Design review: a minibinder against a Lysinibacillus EF-hand domain-containing protein

The target was an EF-hand domain-containing protein from Lysinibacillus. Its site was mainly one face of a helix, bordered by strand and loop residues.

Target sequence: MRLTKGISGFDSDHLIEQDMRSFQSMVYHLVTSEQRAKALQFINQPHFVYMQAVIQLEDERLTILHHRLMPYIAFAKFDEDRSRFLTKDHLHKYFPMRKCLTADTLNTLLTRDKELHSLSEVEWKYISHFDSKTLGDVIFNYWD

Starting binder, 73 residues: MRKKLTPEEKERYDATTDQILENEKDDLEGLREIAQSFEKAADELKAQGEENSPDYLFFDFAAEQLEIYLDNQ

Predicted structure:
């Protein structure tokens, strides 16, 4: 997967903001359609390059991430000791016209070949500063 | 035009609509945008001949309930 300039939220003036209300609607549709599911919380903080939907799905708490500037969806689990990306293929149907990124894609190591990616020098500076390892570290960041 | 909801469907769709209103009650513009998104999704399903599907029934019901709430604000 090739990263586009501005995906981190820096140098992103050429990107068009994604419709976060449509994302919320998709999540509400998901929780109405799935067994023993409900929407617990939406987290929409300006310094995150993504919006979060925390849902309960049967006995599992799941976080759904929607990127603010790209039509990208991720599934994650956050608990007290760690966070990780998940693959939830059966939930992809709830996010039409979005790209649901798999855990394997998001955990792919970030190449240092700047020609492979279209990232700005500012973005590479932040990658180096935070020691970002994976595509997911860059796509779903909260670098102030 | 749509099928009458079963009691189980109505209870489930009411529960989700109540979650939406509880979560978004202080953001009327946000509620209006969510209602419009549901209406658009229902219209697309109707154009595909899916107006008796569970997805259509939810989108149509939820859009109507949110619009009723918004009209009383």
């Amino acid at each position: 997967m090739r990263l586009t300039k501005g995906i981190s939220g820096f140098d992103s003036d050429h990107l068009i903001e994604q419709d976060m209300r449509s994302f919320q609607s998709m999540v509400y549709h998901l929780v109405t359609s799935e067994q023993r599911a409900k929407a617990l919380q939406f987290i929409n903080q300006p310094h995150f390059v993504y919006m979060q939907a925390v849902i309960q799905l049967e006995d599992e708490r799941l976080t759904i991430l929607h990127h603010r500037l790209m039509p990208y969806i991720a599934f994650a689990k956050f608990d007290e000791d760690r966070s990780r990306f998940l693959t939830k293929d059966h939930l992809h149907k709830y996010f039409p016209m979005r790209k649901c990124l798999t855990a394997d894609t998001l955990n792919t190591l970030l190449t240092r070949d700047k020609e492979l990616h279209s990232l700005s020098e500012v973005e590479w500076k932040y990658i180096s500063h935070f020691d970002s390892k994976t595509l997911g570290d860059v796509i779903f960041n909260y670098w102030d | 035009m749509r099928k009458k909801l079963t009691p189980e469907e109505k209870e489930r769709y009411d529960a989700t609509t109540d979650q939406i209103l509880e979560n978004e009650k202080d953001d009327l513009e946000g509620l209006r945008e969510i209602a419009q998104s549901f209406e658009k999704a229902a219209d697309e399903l109707k154009a595909q001949g899916e107006e008796n599907s569970p997805d259509y029934l939810f989108f149509d019901f939820a859009a109507e309930q949110l619009e009723i709430y918004l009209d009383n604000q």

The target helix presented R21 at one end, Q24, S25 and Y28 in the middle, and H29 and T32 toward the other end. The starting binder met it with three helices and a loop. Each variant was made from, and compared with, the current lead, meaning the best design up to that point. Every structure and outcome here was computed, with nothing measured.

Variant 1. Mutating E to Q at position 24 and D to T at position 55 was predicted to diminish binding. In the binder's first helix, E24 had formed a salt bridge with target R21 and a hydrogen bond with target Q24, while D55 in the third helix had hydrogen-bonded to target H29. The variant could not be placed reliably. Lost negative charge may have mattered, but neither mutation could be singled out.

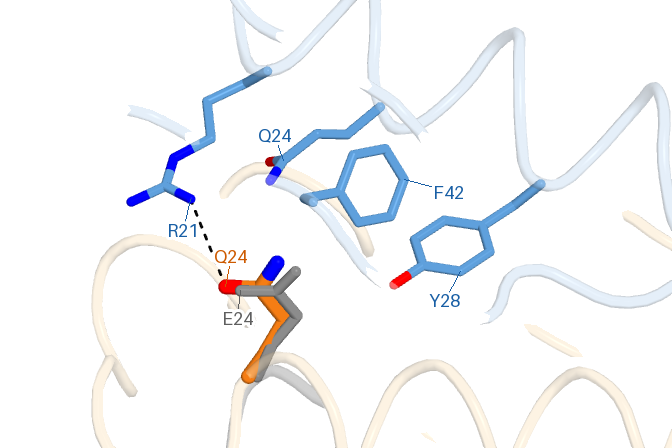
E to Q at binder position 24, with the old side chain gray, the new one orange, and target R21, Q24, Y28 and F42 blue. Dashes in these pictures mark polar contacts in a single prediction; the description keeps to bonds found in a majority of the models.

Variant 2. With N to L at position 23 and I to D at position 34, predicted binding was essentially unchanged. First-helix position 23 traded a hydrogen bond to target Y28 for packing against target A39, L40 and F42. Second-helix position 34, previously in marginal contact, gained a salt bridge to target R21 as binder D27 lost its own. These exchanges may have cancelled out, and neither mutation was kept.

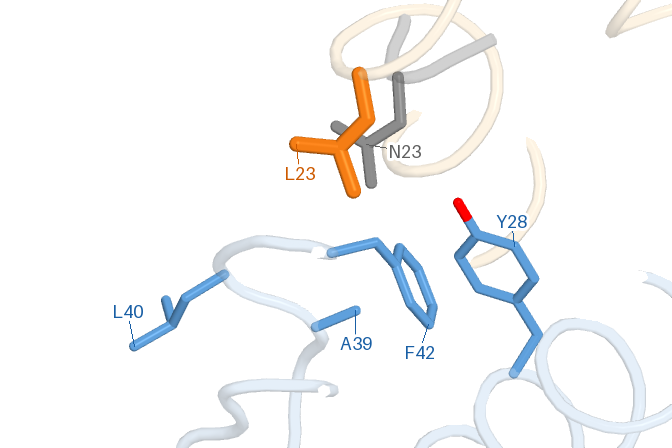
N to L at binder position 23, with target Y28, A39, L40 and F42.

Variant 3. E to L at position 24 made little difference in silico and was not retained. The salt bridge to target R21 and hydrogen bond to target Q24 disappeared, leaving leucine just grazing the arginine. Binder D27 and E33, which also paired with that arginine in the starting design, may have cushioned the loss.

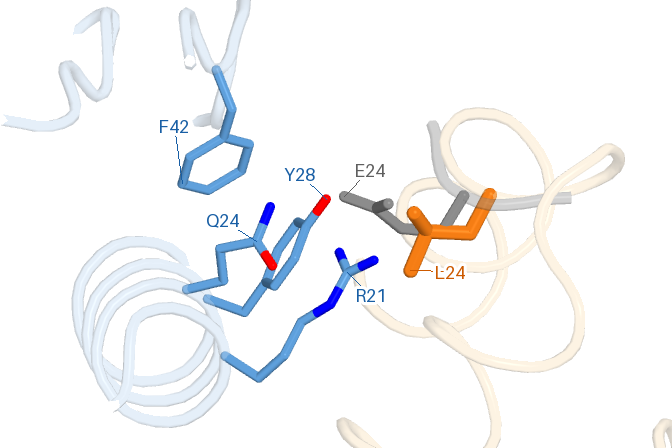
E to L at binder position 24, with target R21, Q24, Y28 and F42.

Variant 4. Combining R to H at position 12 with Q to I at position 19 was predicted to destabilize the complex severely. In the first helix, R12 had only brushed target T32, while Q19 had rested against target K38 and hydrogen-bonded to the backbone of target A39. An isoleucine side chain cannot make that bond, but with paired mutations and no dependable model, the cause stayed open.

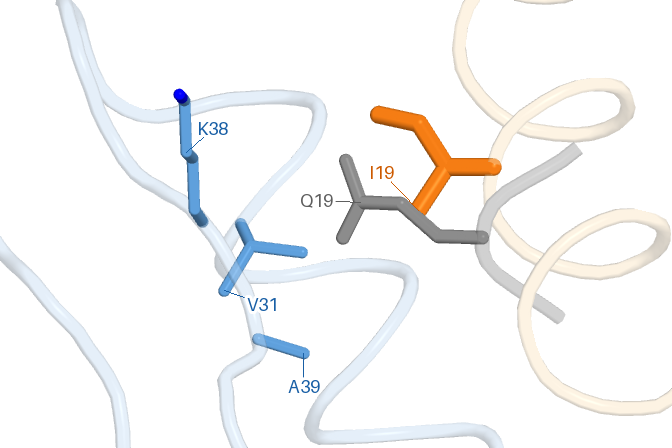
Q to I at binder position 19, with target V31, K38 and A39.

Variant 5. Changing D to Y at position 55 left predicted binding about level. Tyrosine still lay against target H29 but hydrogen-bonded to the backbone of target K93 instead. Binder F38 and F58 gained packing with target Y28 and binder R12 gained a hydrogen bond to target T32, while binder E24 lost its bond to target Q24. The added contacts brought no net benefit, so the starting design remained the current lead.

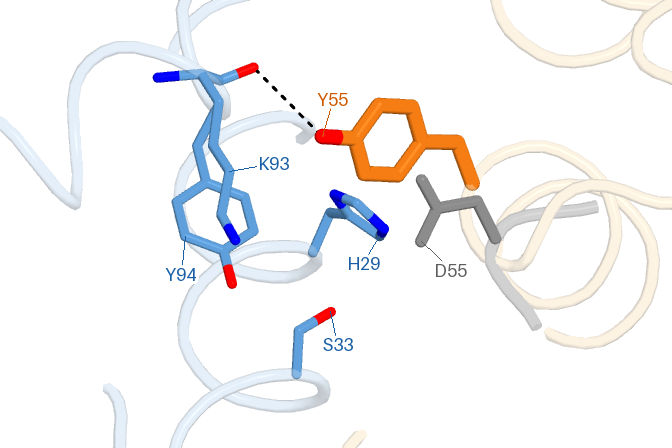
D to Y at binder position 55, with target H29, S33, K93 and Y94.

Variant 6. N to D at position 23 was predicted to boost binding, and this variant became the current lead. Aspartate kept the hydrogen bond to target Y28, although binder T16 and Q19 lost packing against target T32 and K38, respectively. A charged carboxylate may accept a stronger hydrogen bond from the tyrosine hydroxyl than a neutral amide does.

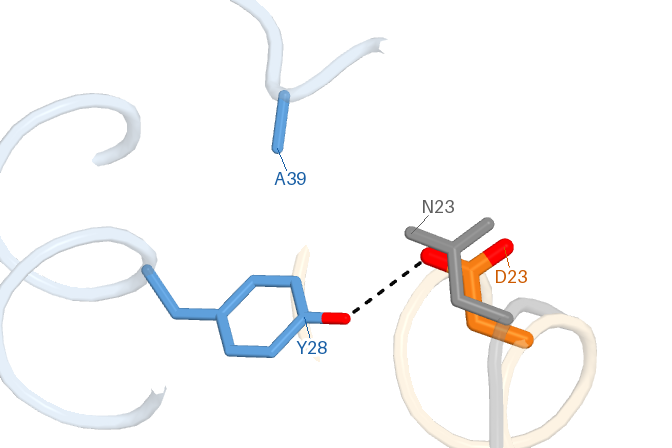
N to D at binder position 23, with target Y28 and A39.

Variant 7. The variant with F to M at position 58 underperformed badly in silico. The third-helix phenylalanine had lain against target H29 and T32, and with methionine no trustworthy binding arrangement emerged. A flexible chain probably could not reproduce the fit of the flat, rigid ring.

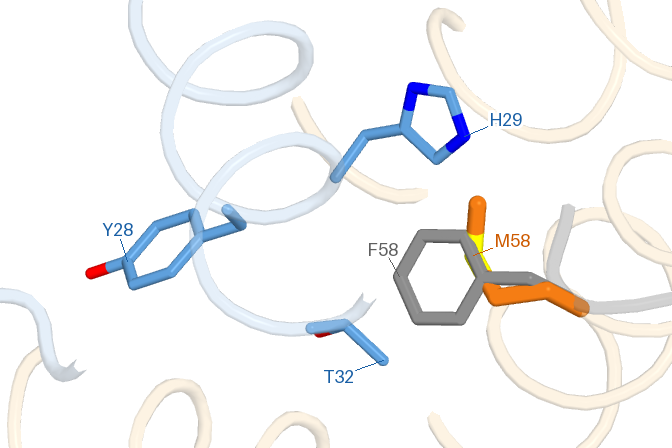
F to M at binder position 58, overlaid on the earlier design's pose, with target Y28, H29 and T32.

Variant 8. F to L at position 59 outperformed the current lead in silico and was carried forward alongside D23. Like phenylalanine, the third-helix leucine sat against target H29, and binder S37 gained packing with target S22. The smaller side chain may have let the helices settle differently, though its own contact did not explain the gain.

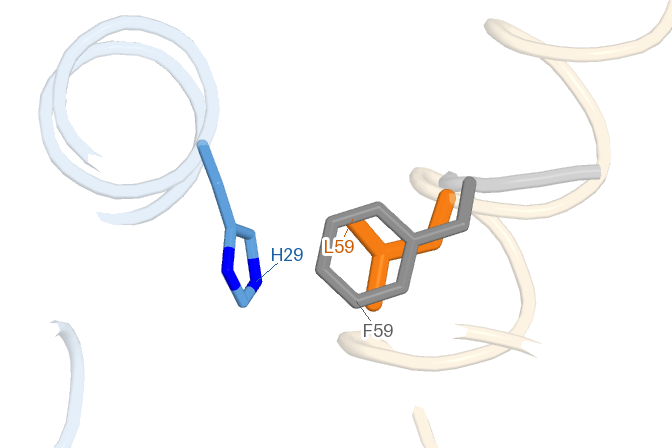
F to L at binder position 59, with target H29.

Variant 9. E to L at position 24, now on the lead carrying D23 and L59, was predicted to diminish binding. Its salt bridge to target R21 again vanished. Binder E33 picked up a bridge to that arginine and binder I34 met target S25, but binder S37 lost its packing with target S22. Since the same mutation was neutral in variant 3, its cost apparently depended on the surrounding interface.

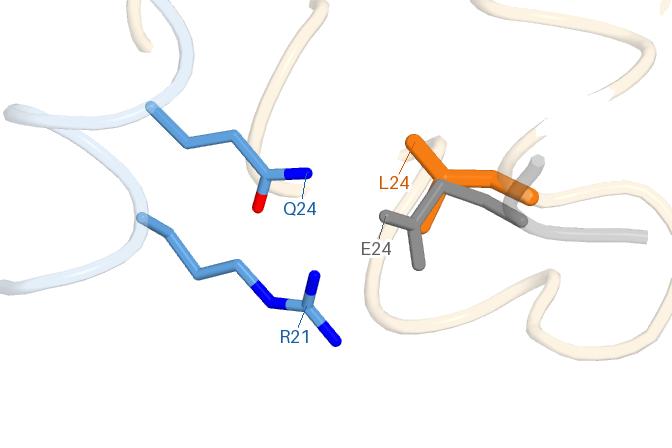
E to L at binder position 24, with target R21 and Q24.

Variant 10. Mutating F to Y at position 38 was predicted to destabilize the complex greatly. The second-helix phenylalanine had pressed against target S25, whereas the variant's placement was uncertain. The added hydroxyl may have lacked either room or a polar partner.

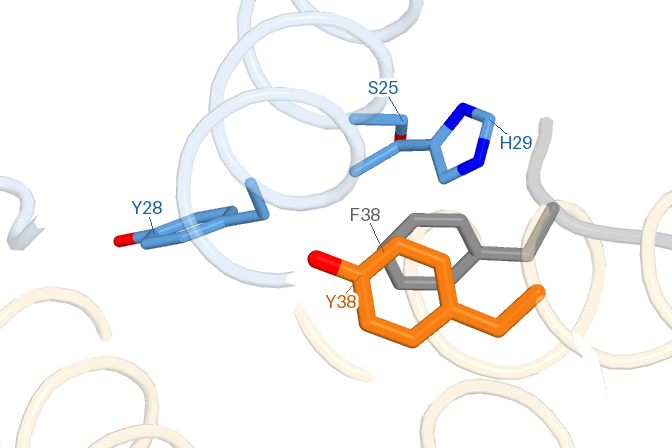
F to Y at binder position 38, with target S25, Y28 and H29.

Variant 11. Together, R to Q at position 12 and E to D at position 33 underperformed by a wide margin in silico. In the current lead, R12 hydrogen-bonded to the backbone of target T32, and second-helix E33 lay along target R21. Both replacements were shorter and may have fallen out of reach, but no reliable model was available to check this.

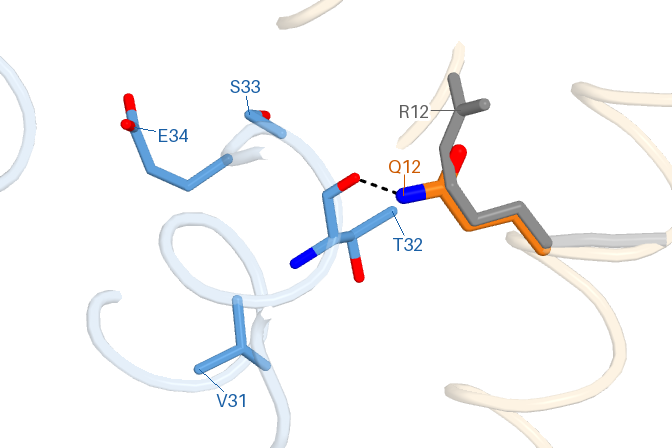
R to Q at binder position 12, with target V31, T32, S33 and E34.

Variant 12. R to N at position 12 was predicted to diminish binding sharply. The binder no longer docked convincingly, perhaps because asparagine could not span the distance to the backbone of target T32. This isolated position 12 as sensitive, and a need for arginine's length or charge would also fit variants 4 and 11.

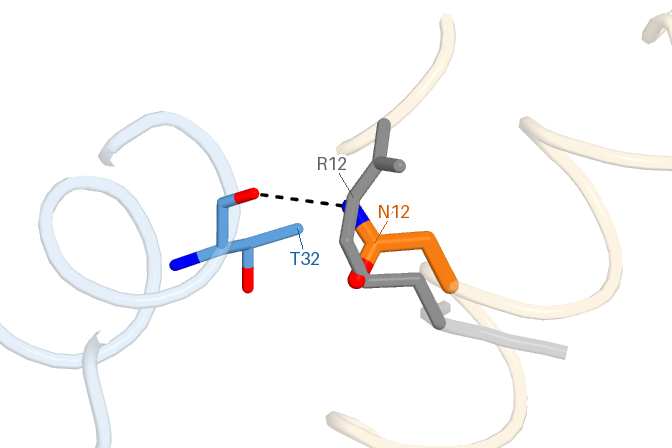
R to N at binder position 12, with target T32.

Variant 13. The pairing of T to L at position 16 with I to Y at position 34 was predicted to destabilize the complex markedly. First-helix T16 had packed against target Y28 and hydrogen-bonded to target T32, while binder I34 had nestled against target R21 and Q24. No credible complex emerged. The lost threonine hydroxyl, the added bulk or both could have been responsible.

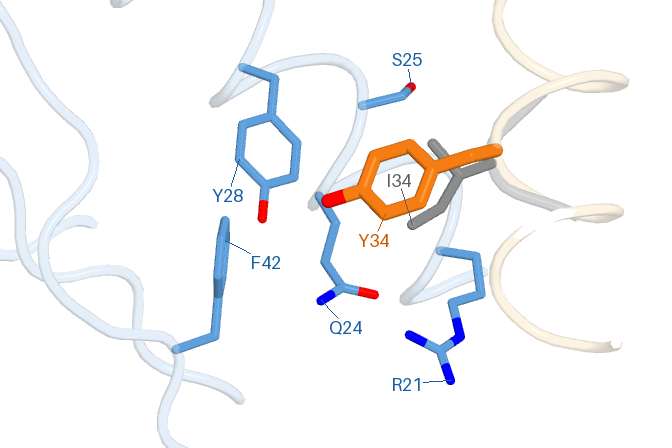
I to Y at binder position 34, overlaid on the earlier design's pose, with target R21, Q24, S25, Y28 and F42.

Variant 14. Combining S to Y at position 37 with L to F at position 59 was predicted to stabilize the complex, giving a new current lead. Second-helix S37 had hydrogen-bonded to target S22 and S25, whereas tyrosine spread across both and reached target M26. Position 59 stayed against target H29, while binder I34 and D55 lost some packing. Because F59 was restored, this design differed from the already surpassed variant 6 only by Y37, suggesting that the ring's broader coverage helped.

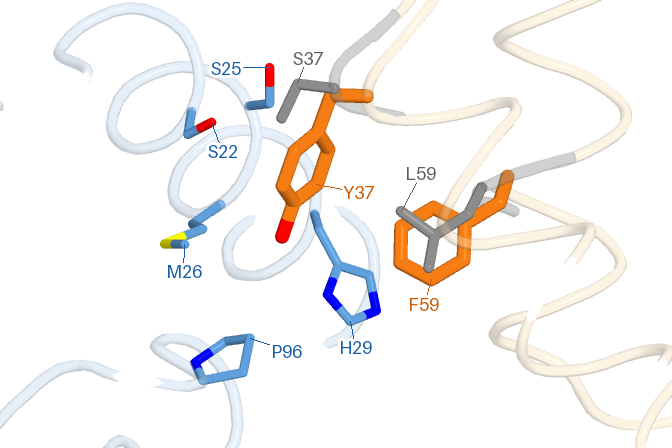
S to Y at binder position 37 and L to F at position 59, with target S22, S25, M26, H29 and P96.

Variant 15. F to Y at position 58 heavily underperformed the current lead in silico. The ring still met target H29 and T32, and binder T16 even gained packing with the latter, so the contacts did not explain the drop. One possibility was the cost of burying an unpaired hydroxyl.

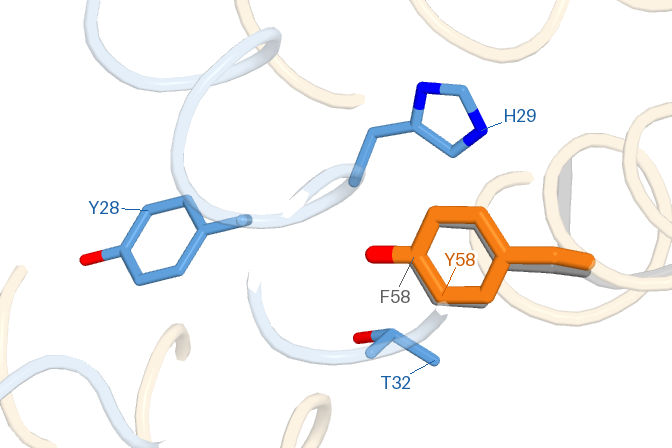
F to Y at binder position 58, with target Y28, H29 and T32.

Variant 16. Changing D to V at position 27 was predicted to diminish binding drastically. This loop aspartate had formed a salt bridge with target R21, and the variant had no well-defined place on the target. Valine removed the charge, and its branched side chain may also have distorted the loop.

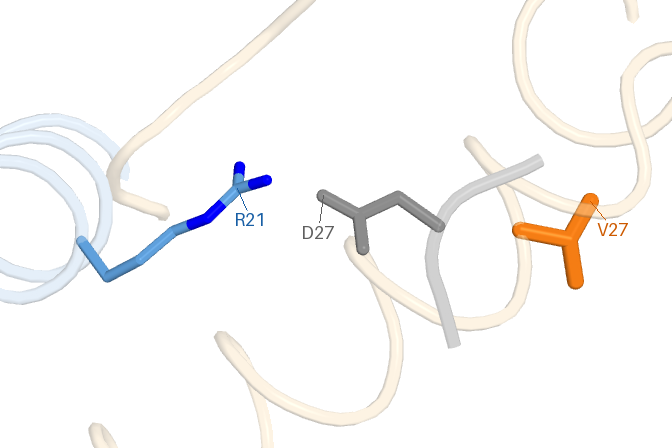
D to V at binder position 27, overlaid on the earlier design's pose, with target R21.

Variant 17. With F to W at position 58 and F to Y at position 59, the design underperformed severely in silico. Both rings kept their packing partners, and Y59 added a hydrogen bond to target H29. Target T32 lost packing from binder Y13 and gained it from binder T16. Larger rings may have crowded this region, but the contacts gave no clear explanation or single culprit.

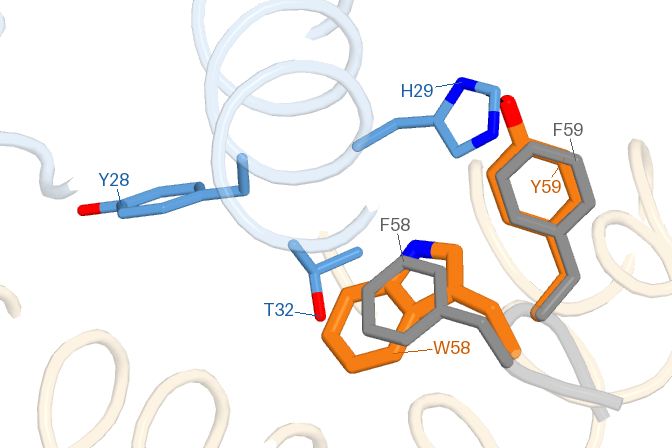
F to W at binder position 58 and F to Y at position 59, with target Y28, H29 and T32.

Variant 18. Y to L at position 13 was predicted to destabilize the complex. The first-helix tyrosine had leaned on target T32, which leucine scarcely reached. New packing there from binder R12 apparently did not make up for the missing ring.

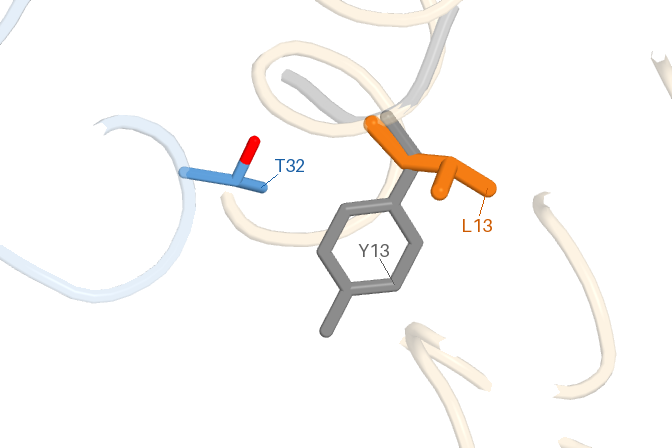
Y to L at binder position 13, with target T32.

The best design overall was variant 14, which far outperformed the start in silico and had a confidently modelled interface. Its net mutations were N to D at position 23 and S to Y at position 37.

Final binder: MRKKLTPEEKERYDATTDQILEDEKDDLEGLREIAQYFEKAADELKAQGEENSPDYLFFDFAAEQLEIYLDNQ

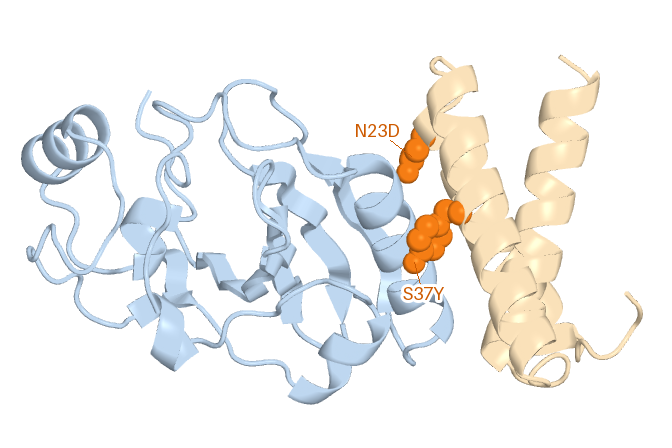
The whole final complex, with the target pale blue, the binder pale orange, and side chains that differ from the start as orange spheres.

The predictions favored acidic binder residues around target R21, especially D27 and, depending on context, E24. Around target Y28, they favored aspartate at binder position 23, with T16, Q19 and I20 supplying packing. Target S22, S25 and M26 were best covered by tyrosine at binder position 37, next to phenylalanine at 38. Near target H29 and T32, the preferred binder residues were a long, charged R12, an aromatic Y13 and specifically phenylalanine at 58, while position 59 accepted leucine or phenylalanine and 55 accepted aspartate or tyrosine. The predictions argued against shortening binder R12 or Y13, making position 27 hydrophobic, adding a hydroxyl to F38 or F58, or trading the ring at 58 for a flexible chain.